Substitutions in a nanobody against Heterodera glycines prolyl endopeptidase

The target is prolyl endopeptidase from Heterodera glycines.

Target sequence: MFCLLRLAIFGASNGGLLTAVCSQQRPDLFGAVITQLGLLDMLRFNKLGIGSDWVSEYGDPDNATDFSYIYKYSPLQQLSVTPGKQWPATLLLSADHDDLVDVSHTLKYTAQLYHLLRTNAESWQRNPVVAKILVDQGHAFTGTPTEKKIKEKVDIYTFIARALGLKWTE

Starting nanobody, numbered sequentially along the chain: QVQLQESGGGLVQAGGSLRLSCAASAAGLSILLLGWYRQAPGKERAAAAAAFDNGRRAAADSVKGRFTISRDNAKNTVYLQMNSLKPEDTAVYYCAAILDSDIYPRYWGQGTQVTVSS

Computed backbone of the complex, before any changes:
Amino acid sequence: MFCLLRLAIFGASNGGLLTAVCSQQRPDLFGAVITQLGLLDMLRFNKLGIGSDWVSEYGDPDNATDFSYIYKYSPLQQLSVTPGKQWPATLLLSADHDDLVDVSHTLKYTAQLYHLLRTNAESWQRNPVVAKILVDQGHAFTGTPTEKKIKEKVDIYTFIARALGLKWTE
Amino acid sequence: QVQLQESGGGLVQAGGSLRLSCAASAAGLSILLLGWYRQAPGKERAAAAAAFDNGRRAAADSVKGRFTISRDNAKNTVYLQMNSLKPEDTAVYYCAAILDSDIYPRYWGQGTQVTVSS
Repeated sequence: MFCLLRLAIFGASNGGLLTAVCSQQRPDLFGAVITQLGLLDMLRFNKLGIGSDWVSEYGDPDNATDFSYIYKYSPLQQLSVTPGKQWPATLLLSADHDDLVDVSHTLKYTAQLYHLLRTNAESWQRNPVVAKILVDQGHAFTGTPTEKKIKEKVDIYTFIARALGLKWTE
Repeated sequence: QVQLQESGGGLVQAGGSLRLSCAASAAGLSILLLGWYRQAPGKERAAAAAAFDNGRRAAADSVKGRFTISRDNAKNTVYLQMNSLKPEDTAVYYCAAILDSDIYPRYWGQGTQVTVSS
């Protein structure tokens, strides 16, 4: 019997890669995961946004040697769900004008995760998996109007309430 | 550091009421959520009710309509008014705080026992 420890992790940009990898490898350890602006397709990161600038850091996916080890931790390509194991409550946040970490990282990851959960986990998955793409926003949401920041905070609070098993009373 | 101090627990007959309070001392820290968790004998600790810093409030289905949470941001104090108490509400009640940008309770009180007799 595994322990139901409800760890929560939050990461942005490079930290988003970490949160995705950790939640995939140990979904049993996390009750909630927030992945913000995450690097999620590591086989193509060098062709997205300014990702070519990070080849020296992560390796070159177009090089056969580097490809083989990048593949092992690329969140998009390593996604799988285990029958009967709850996928943690997951919030994926991105922005459609993110010129550092392209929005396609989140869009592709969300589509694949939703597909796997829908086809393999409908009967037992209860934790929410939600993606939100902010329109006309950039990396780290700089320049975001106050009204949009308030809406994002409300979405985060709604996610927290649901992860805790609570419903609004007002 | 955040310190949480609960009060108000005790023994009450079914159908009765209790009011719990939790005072938080938070030297310059922003507390996103103050809430009440409970742990019944043999069960895991679970959230019962929560109050967010923006005034929104939430409760578990099992206590909704019977428990009312309120929060005084100026005093960093949260209250739980528990009405129509049932024996299954018997538990240790813990105050908990989630700091800004966290989604997990980082600070806990020592707990206060609530016992509902039939």

All structures and changes in binding described here are computed, not measured.

Step 1. The A59W variant, altered in CDR2, is predicted to be a weaker binder than the starting design. The backbone of A59 hydrogen-bonds to that of target K167, whereas the variant cannot be placed on the target reliably. Tryptophan has the same backbone groups, so its bulk is the likely obstacle. A59 stays.

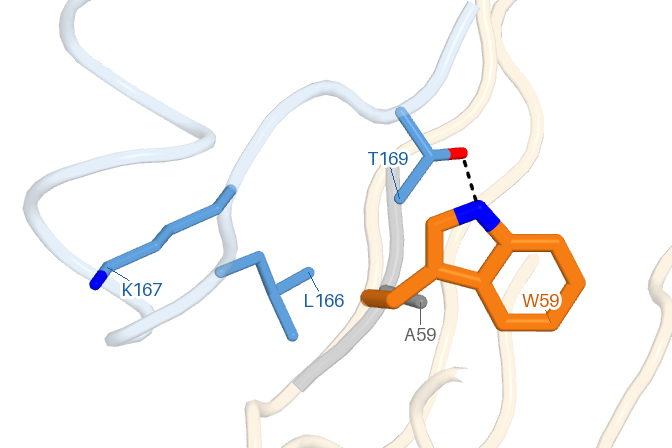
A59W beside target L166, K167 and T169, with the old side chain gray, the new one orange and target residues blue. Each close-up shows one of several predicted models, with close polar atoms joined by dashes; the description keeps to bonds found in a majority of the models.

Step 2. Relative to the starting design, F52L in CDR2 makes the predicted interaction much weaker. F52 rests against target Y157, I160 and W168, and with leucine the bound arrangement becomes uncertain. Leucine is also hydrophobic, which suggests that this patch needs the size or flat face of an aromatic ring. F52 is retained.

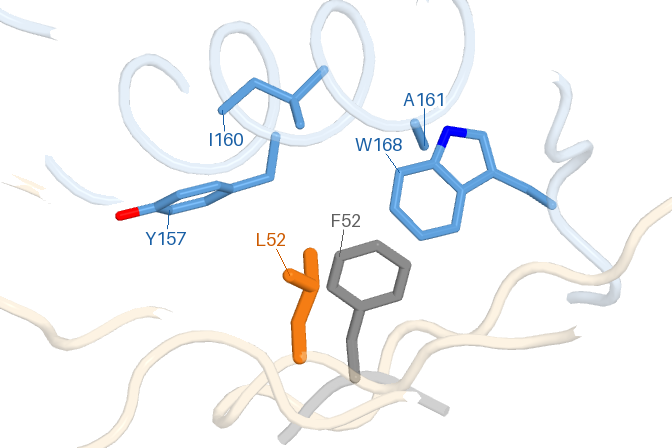
F52L with target Y157, I160, A161 and W168.

Step 3. Predicted affinity after D53E in CDR2 is about unchanged. Both acids hydrogen-bond to target Y157, and the longer glutamate also lies against it. Meanwhile, binder I103 loses contact with target I160, and binder Y104 with target A8. These changes may offset one another, and D53 stays.

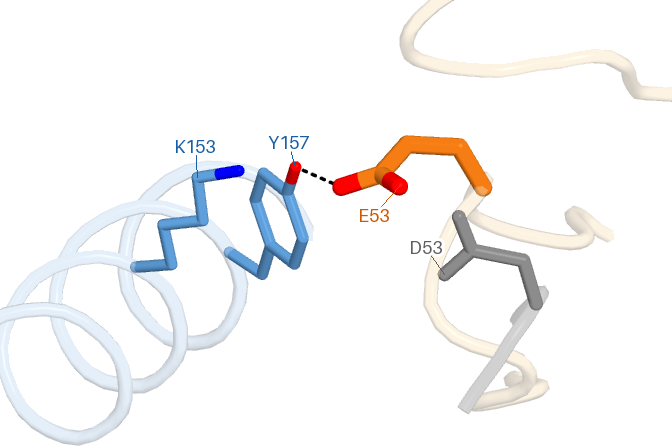
D53E with target K153 and Y157.

Step 4. The L99Y variant, altered in CDR3, is a stronger predicted binder than the starting design. Neither leucine nor tyrosine touches the target consistently. Elsewhere, binder D53 gains a salt bridge to target K153, while the I103 and Y104 contacts lost in step 3 disappear here too. The benefit is presumably indirect, perhaps through a shift in the loop or in how the nanobody sits. L99Y is carried forward.

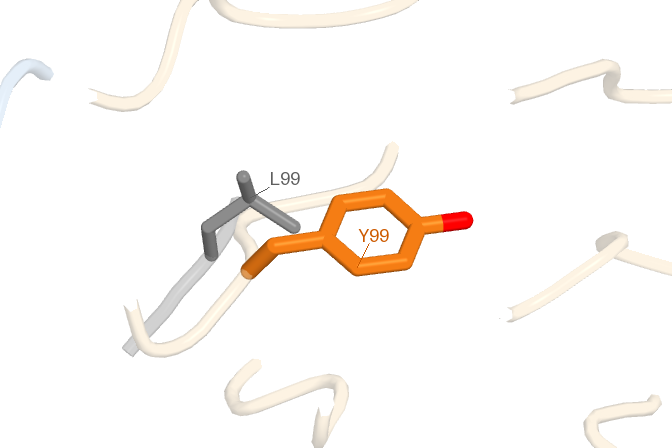
L99Y, with the old binder laid onto the new pose and no target residue near enough to draw.

Step 5. Relative to the best design so far, R57V in CDR2 weakens the modelled interaction. Valine preserves the backbone hydrogen bonds that arginine makes with target T169. Binder I98 and D100 gain contact with target A8 and F10 respectively, while binder D53 stops packing against target Y157. This mixed picture does not clearly explain the decline. R57 remains.

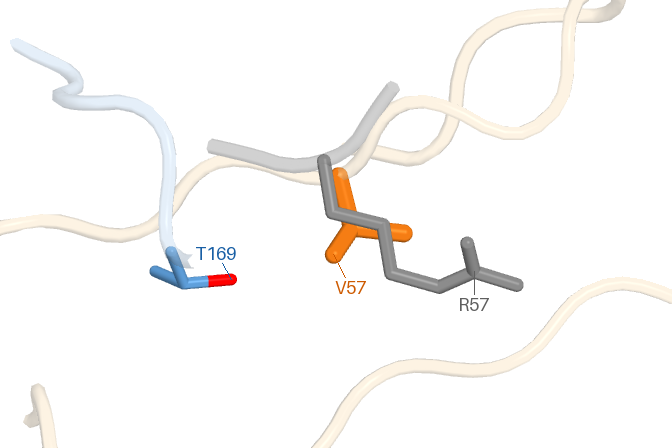
R57V next to target T169.

Step 6. Expected affinity after D53S is greatly reduced. Serine still hydrogen-bonds to target Y157, but it gives up aspartate's packing against that residue and the salt bridge to target K153. The hydrogen bond alone appears insufficient. Since glutamate was tolerated, negative charge is probably what matters most, and D53 is kept.

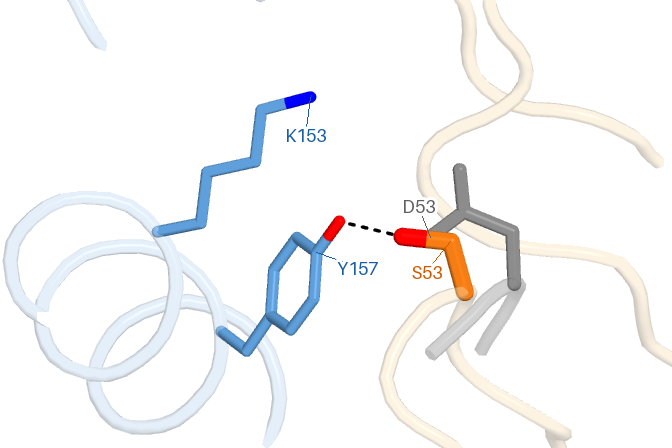
D53S with target K153 and Y157.

Step 7. The I98T variant, altered in CDR3, is predicted to bind far more weakly than the best design so far. Isoleucine only grazes target A8, and threonine makes no lasting contact. So faint a contact hardly accounts for so large a drop, though a hydroxyl may be unwelcome in nonpolar surroundings. The substitution is dropped.

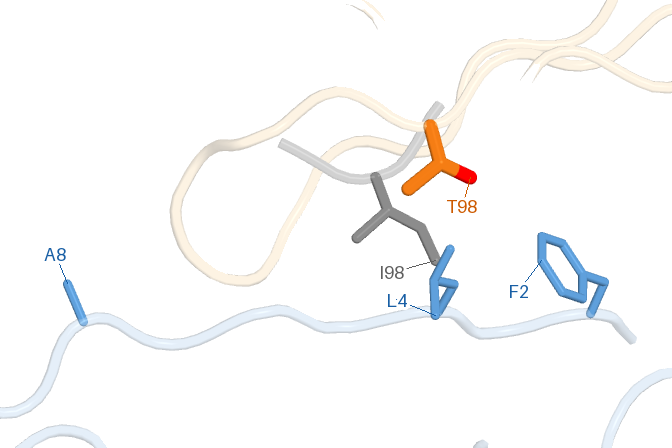
I98T with target F2, L4 and A8.

Step 8. Relative to the best design so far, I98V makes the predicted interaction stronger. Valine settles against target A8, in a strand, where isoleucine merely brushed it, and binder L32 in CDR1 gains contact with target F10. The shorter side chain may let the surfaces fit more closely. Valine and threonine are similar in shape, so their opposite outcomes suggest that this position must also be nonpolar. I98V joins L99Y.

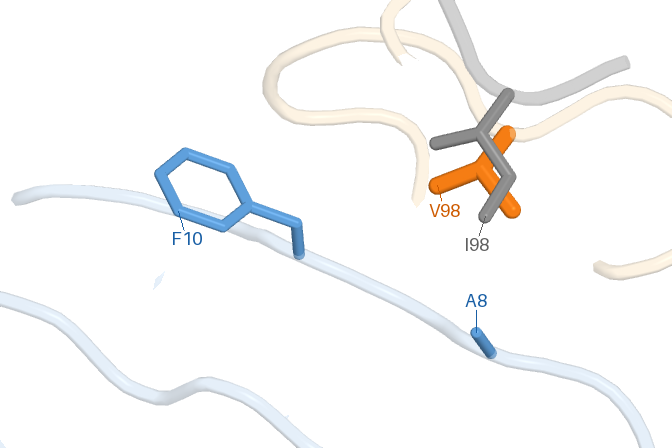
I98V with target A8 and F10.

Step 9. Computed affinity after D100M in CDR3 is reduced. Both side chains lie against target F10, so offering that ring a hydrophobic partner brings no evident gain. Binder W108 also loses contact with target L5, which may contribute to the decline. D100 stays.

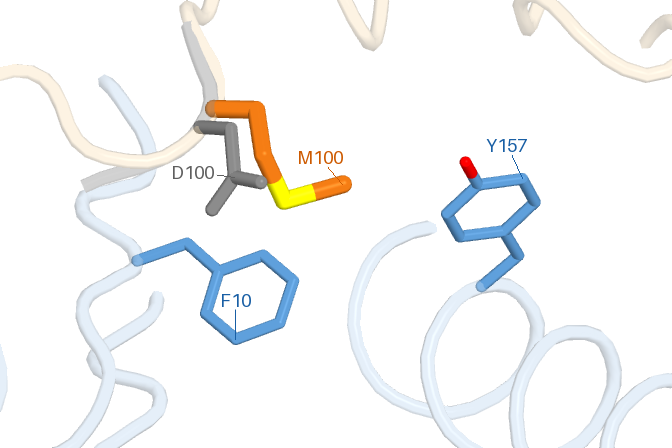
D100M with target F10 and Y157.

Step 10. The P105E variant, altered in CDR3, is a much weaker predicted binder than the best design so far. Proline sits against target F30, while the glutamate variant yields no dependable model of the complex. Putting a charge beside a nonpolar ring and freeing the backbone from proline's constraint are both plausible costs. P105 is retained.

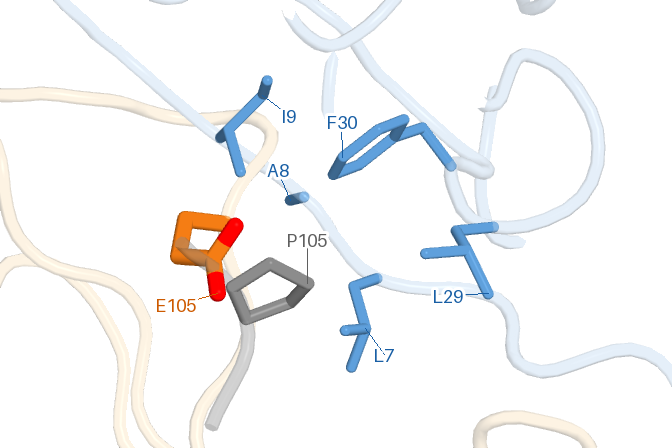
P105E laid onto the earlier design's pose, with target L7, A8, I9, L29 and F30.

Step 11. Relative to the best design so far, R57T makes the computed interaction weaker. Threonine keeps the backbone hydrogen bonds to target T169 and adds a side-chain bond to it, but loses the contact arginine now makes with target E170. Valine and threonine both fall short with the backbone pairing intact, suggesting that arginine's length or charge helps, or that branching near the backbone hurts. R57 stays.

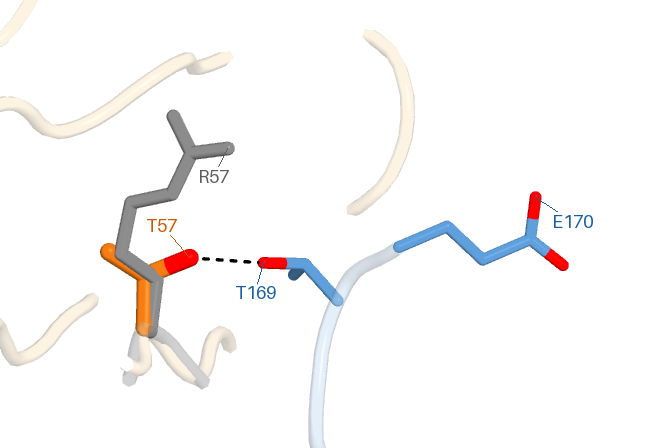
R57T with target T169 and E170.

Step 12. Predicted affinity after P105W is sharply reduced. Tryptophan finds no stable contact to replace that of proline with target F30, and binder V98 comes away from target A8. Both a charged and a large aromatic replacement fare badly, so proline's compact shape or its hold on the loop probably matters. P105 again remains.

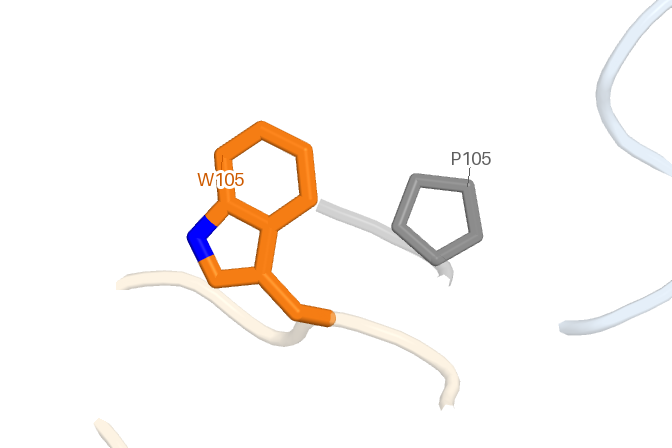
P105W, with the old binder laid onto the new pose and no target residue within drawing range.

Step 13. The D102P variant, altered in CDR3, is predicted to bind more strongly than the best design so far. Aspartate only skims target F10, whereas proline nestles against target I9 in the strand and G15, L18 and T19 in a helix. An uncharged ring probably suits this largely nonpolar surface better than a carboxylate, and it may also stiffen the loop. D102P is carried forward with I98V and L99Y.

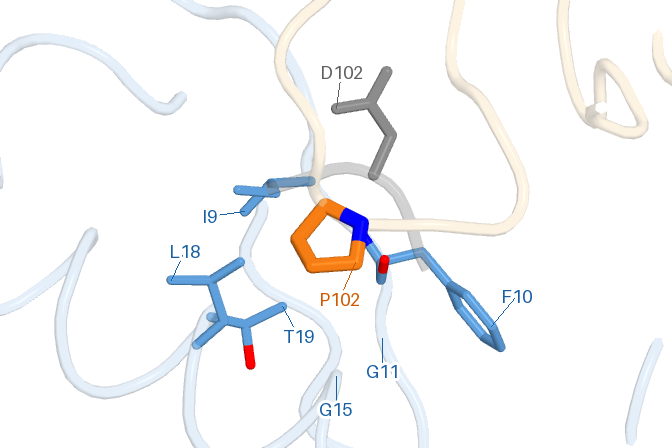
D102P with target I9, F10, G11, G15, L18 and T19.

Step 14. Relative to the best design so far, A58E in CDR2 makes the expected interaction far weaker. Alanine's methyl group fits against target L166 and W168, and with glutamate no trustworthy placement emerges. A longer, charged side chain likely fits poorly against these hydrophobic residues and may disrupt the backbone pairing on either side. A58 is kept.

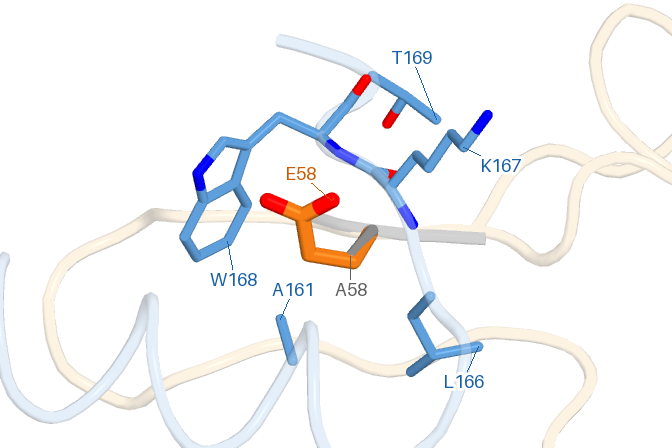
A58E laid onto the earlier design's pose, with target A161, L166, K167, W168 and T169.

Step 15. Modelled affinity after D53E, now tested on the best design so far, is essentially unchanged. Glutamate reproduces aspartate's salt bridge to target K153 and its hydrogen bond and packing with target Y157. Binder Y37 gains contact with target R6, to no apparent benefit. Either acid seems to serve, and D53 stays.

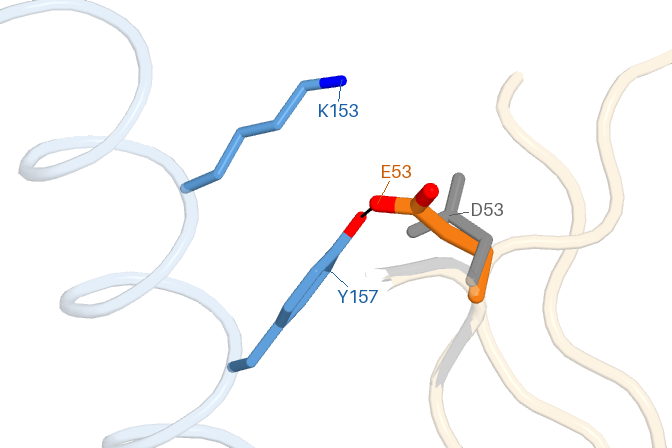
D53E with target K153 and Y157.

The best design overall is I98V+L99Y+D102P. It is predicted to bind far more strongly than the starting nanobody, and its interface is modelled with confidence.

Final sequence: QVQLQESGGGLVQAGGSLRLSCAASAAGLSILLLGWYRQAPGKERAAAAAAFDNGRRAAADSVKGRFTISRDNAKNTVYLQMNSLKPEDTAVYYCAAVYDSPIYPRYWGQGTQVTVSS

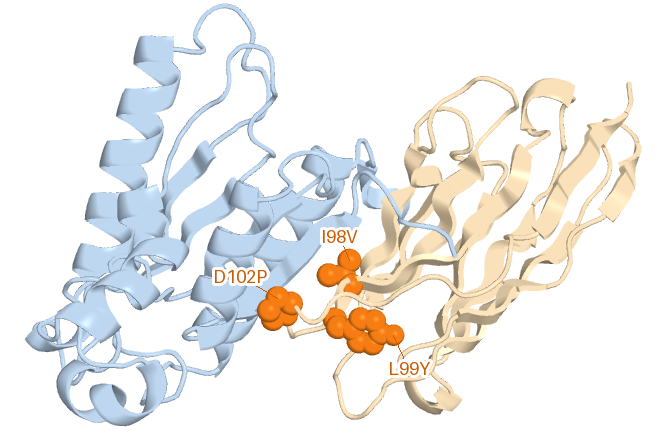
The whole final complex, with the target pale blue, the binder pale orange and the side chains that differ from the start as orange spheres.

The predictions favor a binder whose CDR2 pairs its backbone with the target strand at K167 and T169, with small side chains at binder positions 58 and 59 and arginine at 57. Binder framework residues A47, D61 and K64 flank this pairing, although none was varied. Beside it, target Y157, I160 and W168 favor an aromatic ring at binder position 52, and target K153 and Y157 favor an acid at 53.

In CDR3, the predictions favor a small nonpolar valine at 98 against target A8, and proline at 102 against target I9, G15, L18 and T19. They also prefer tyrosine at 99 and proline at 105, though neither is a steady contact in the final model. On the binder, they argue against great bulk at 59, glutamate at 58, valine or threonine at 57, leucine at 52, losing the charge at 53, a polar group at 98, methionine at 100, and glutamate or tryptophan at 105.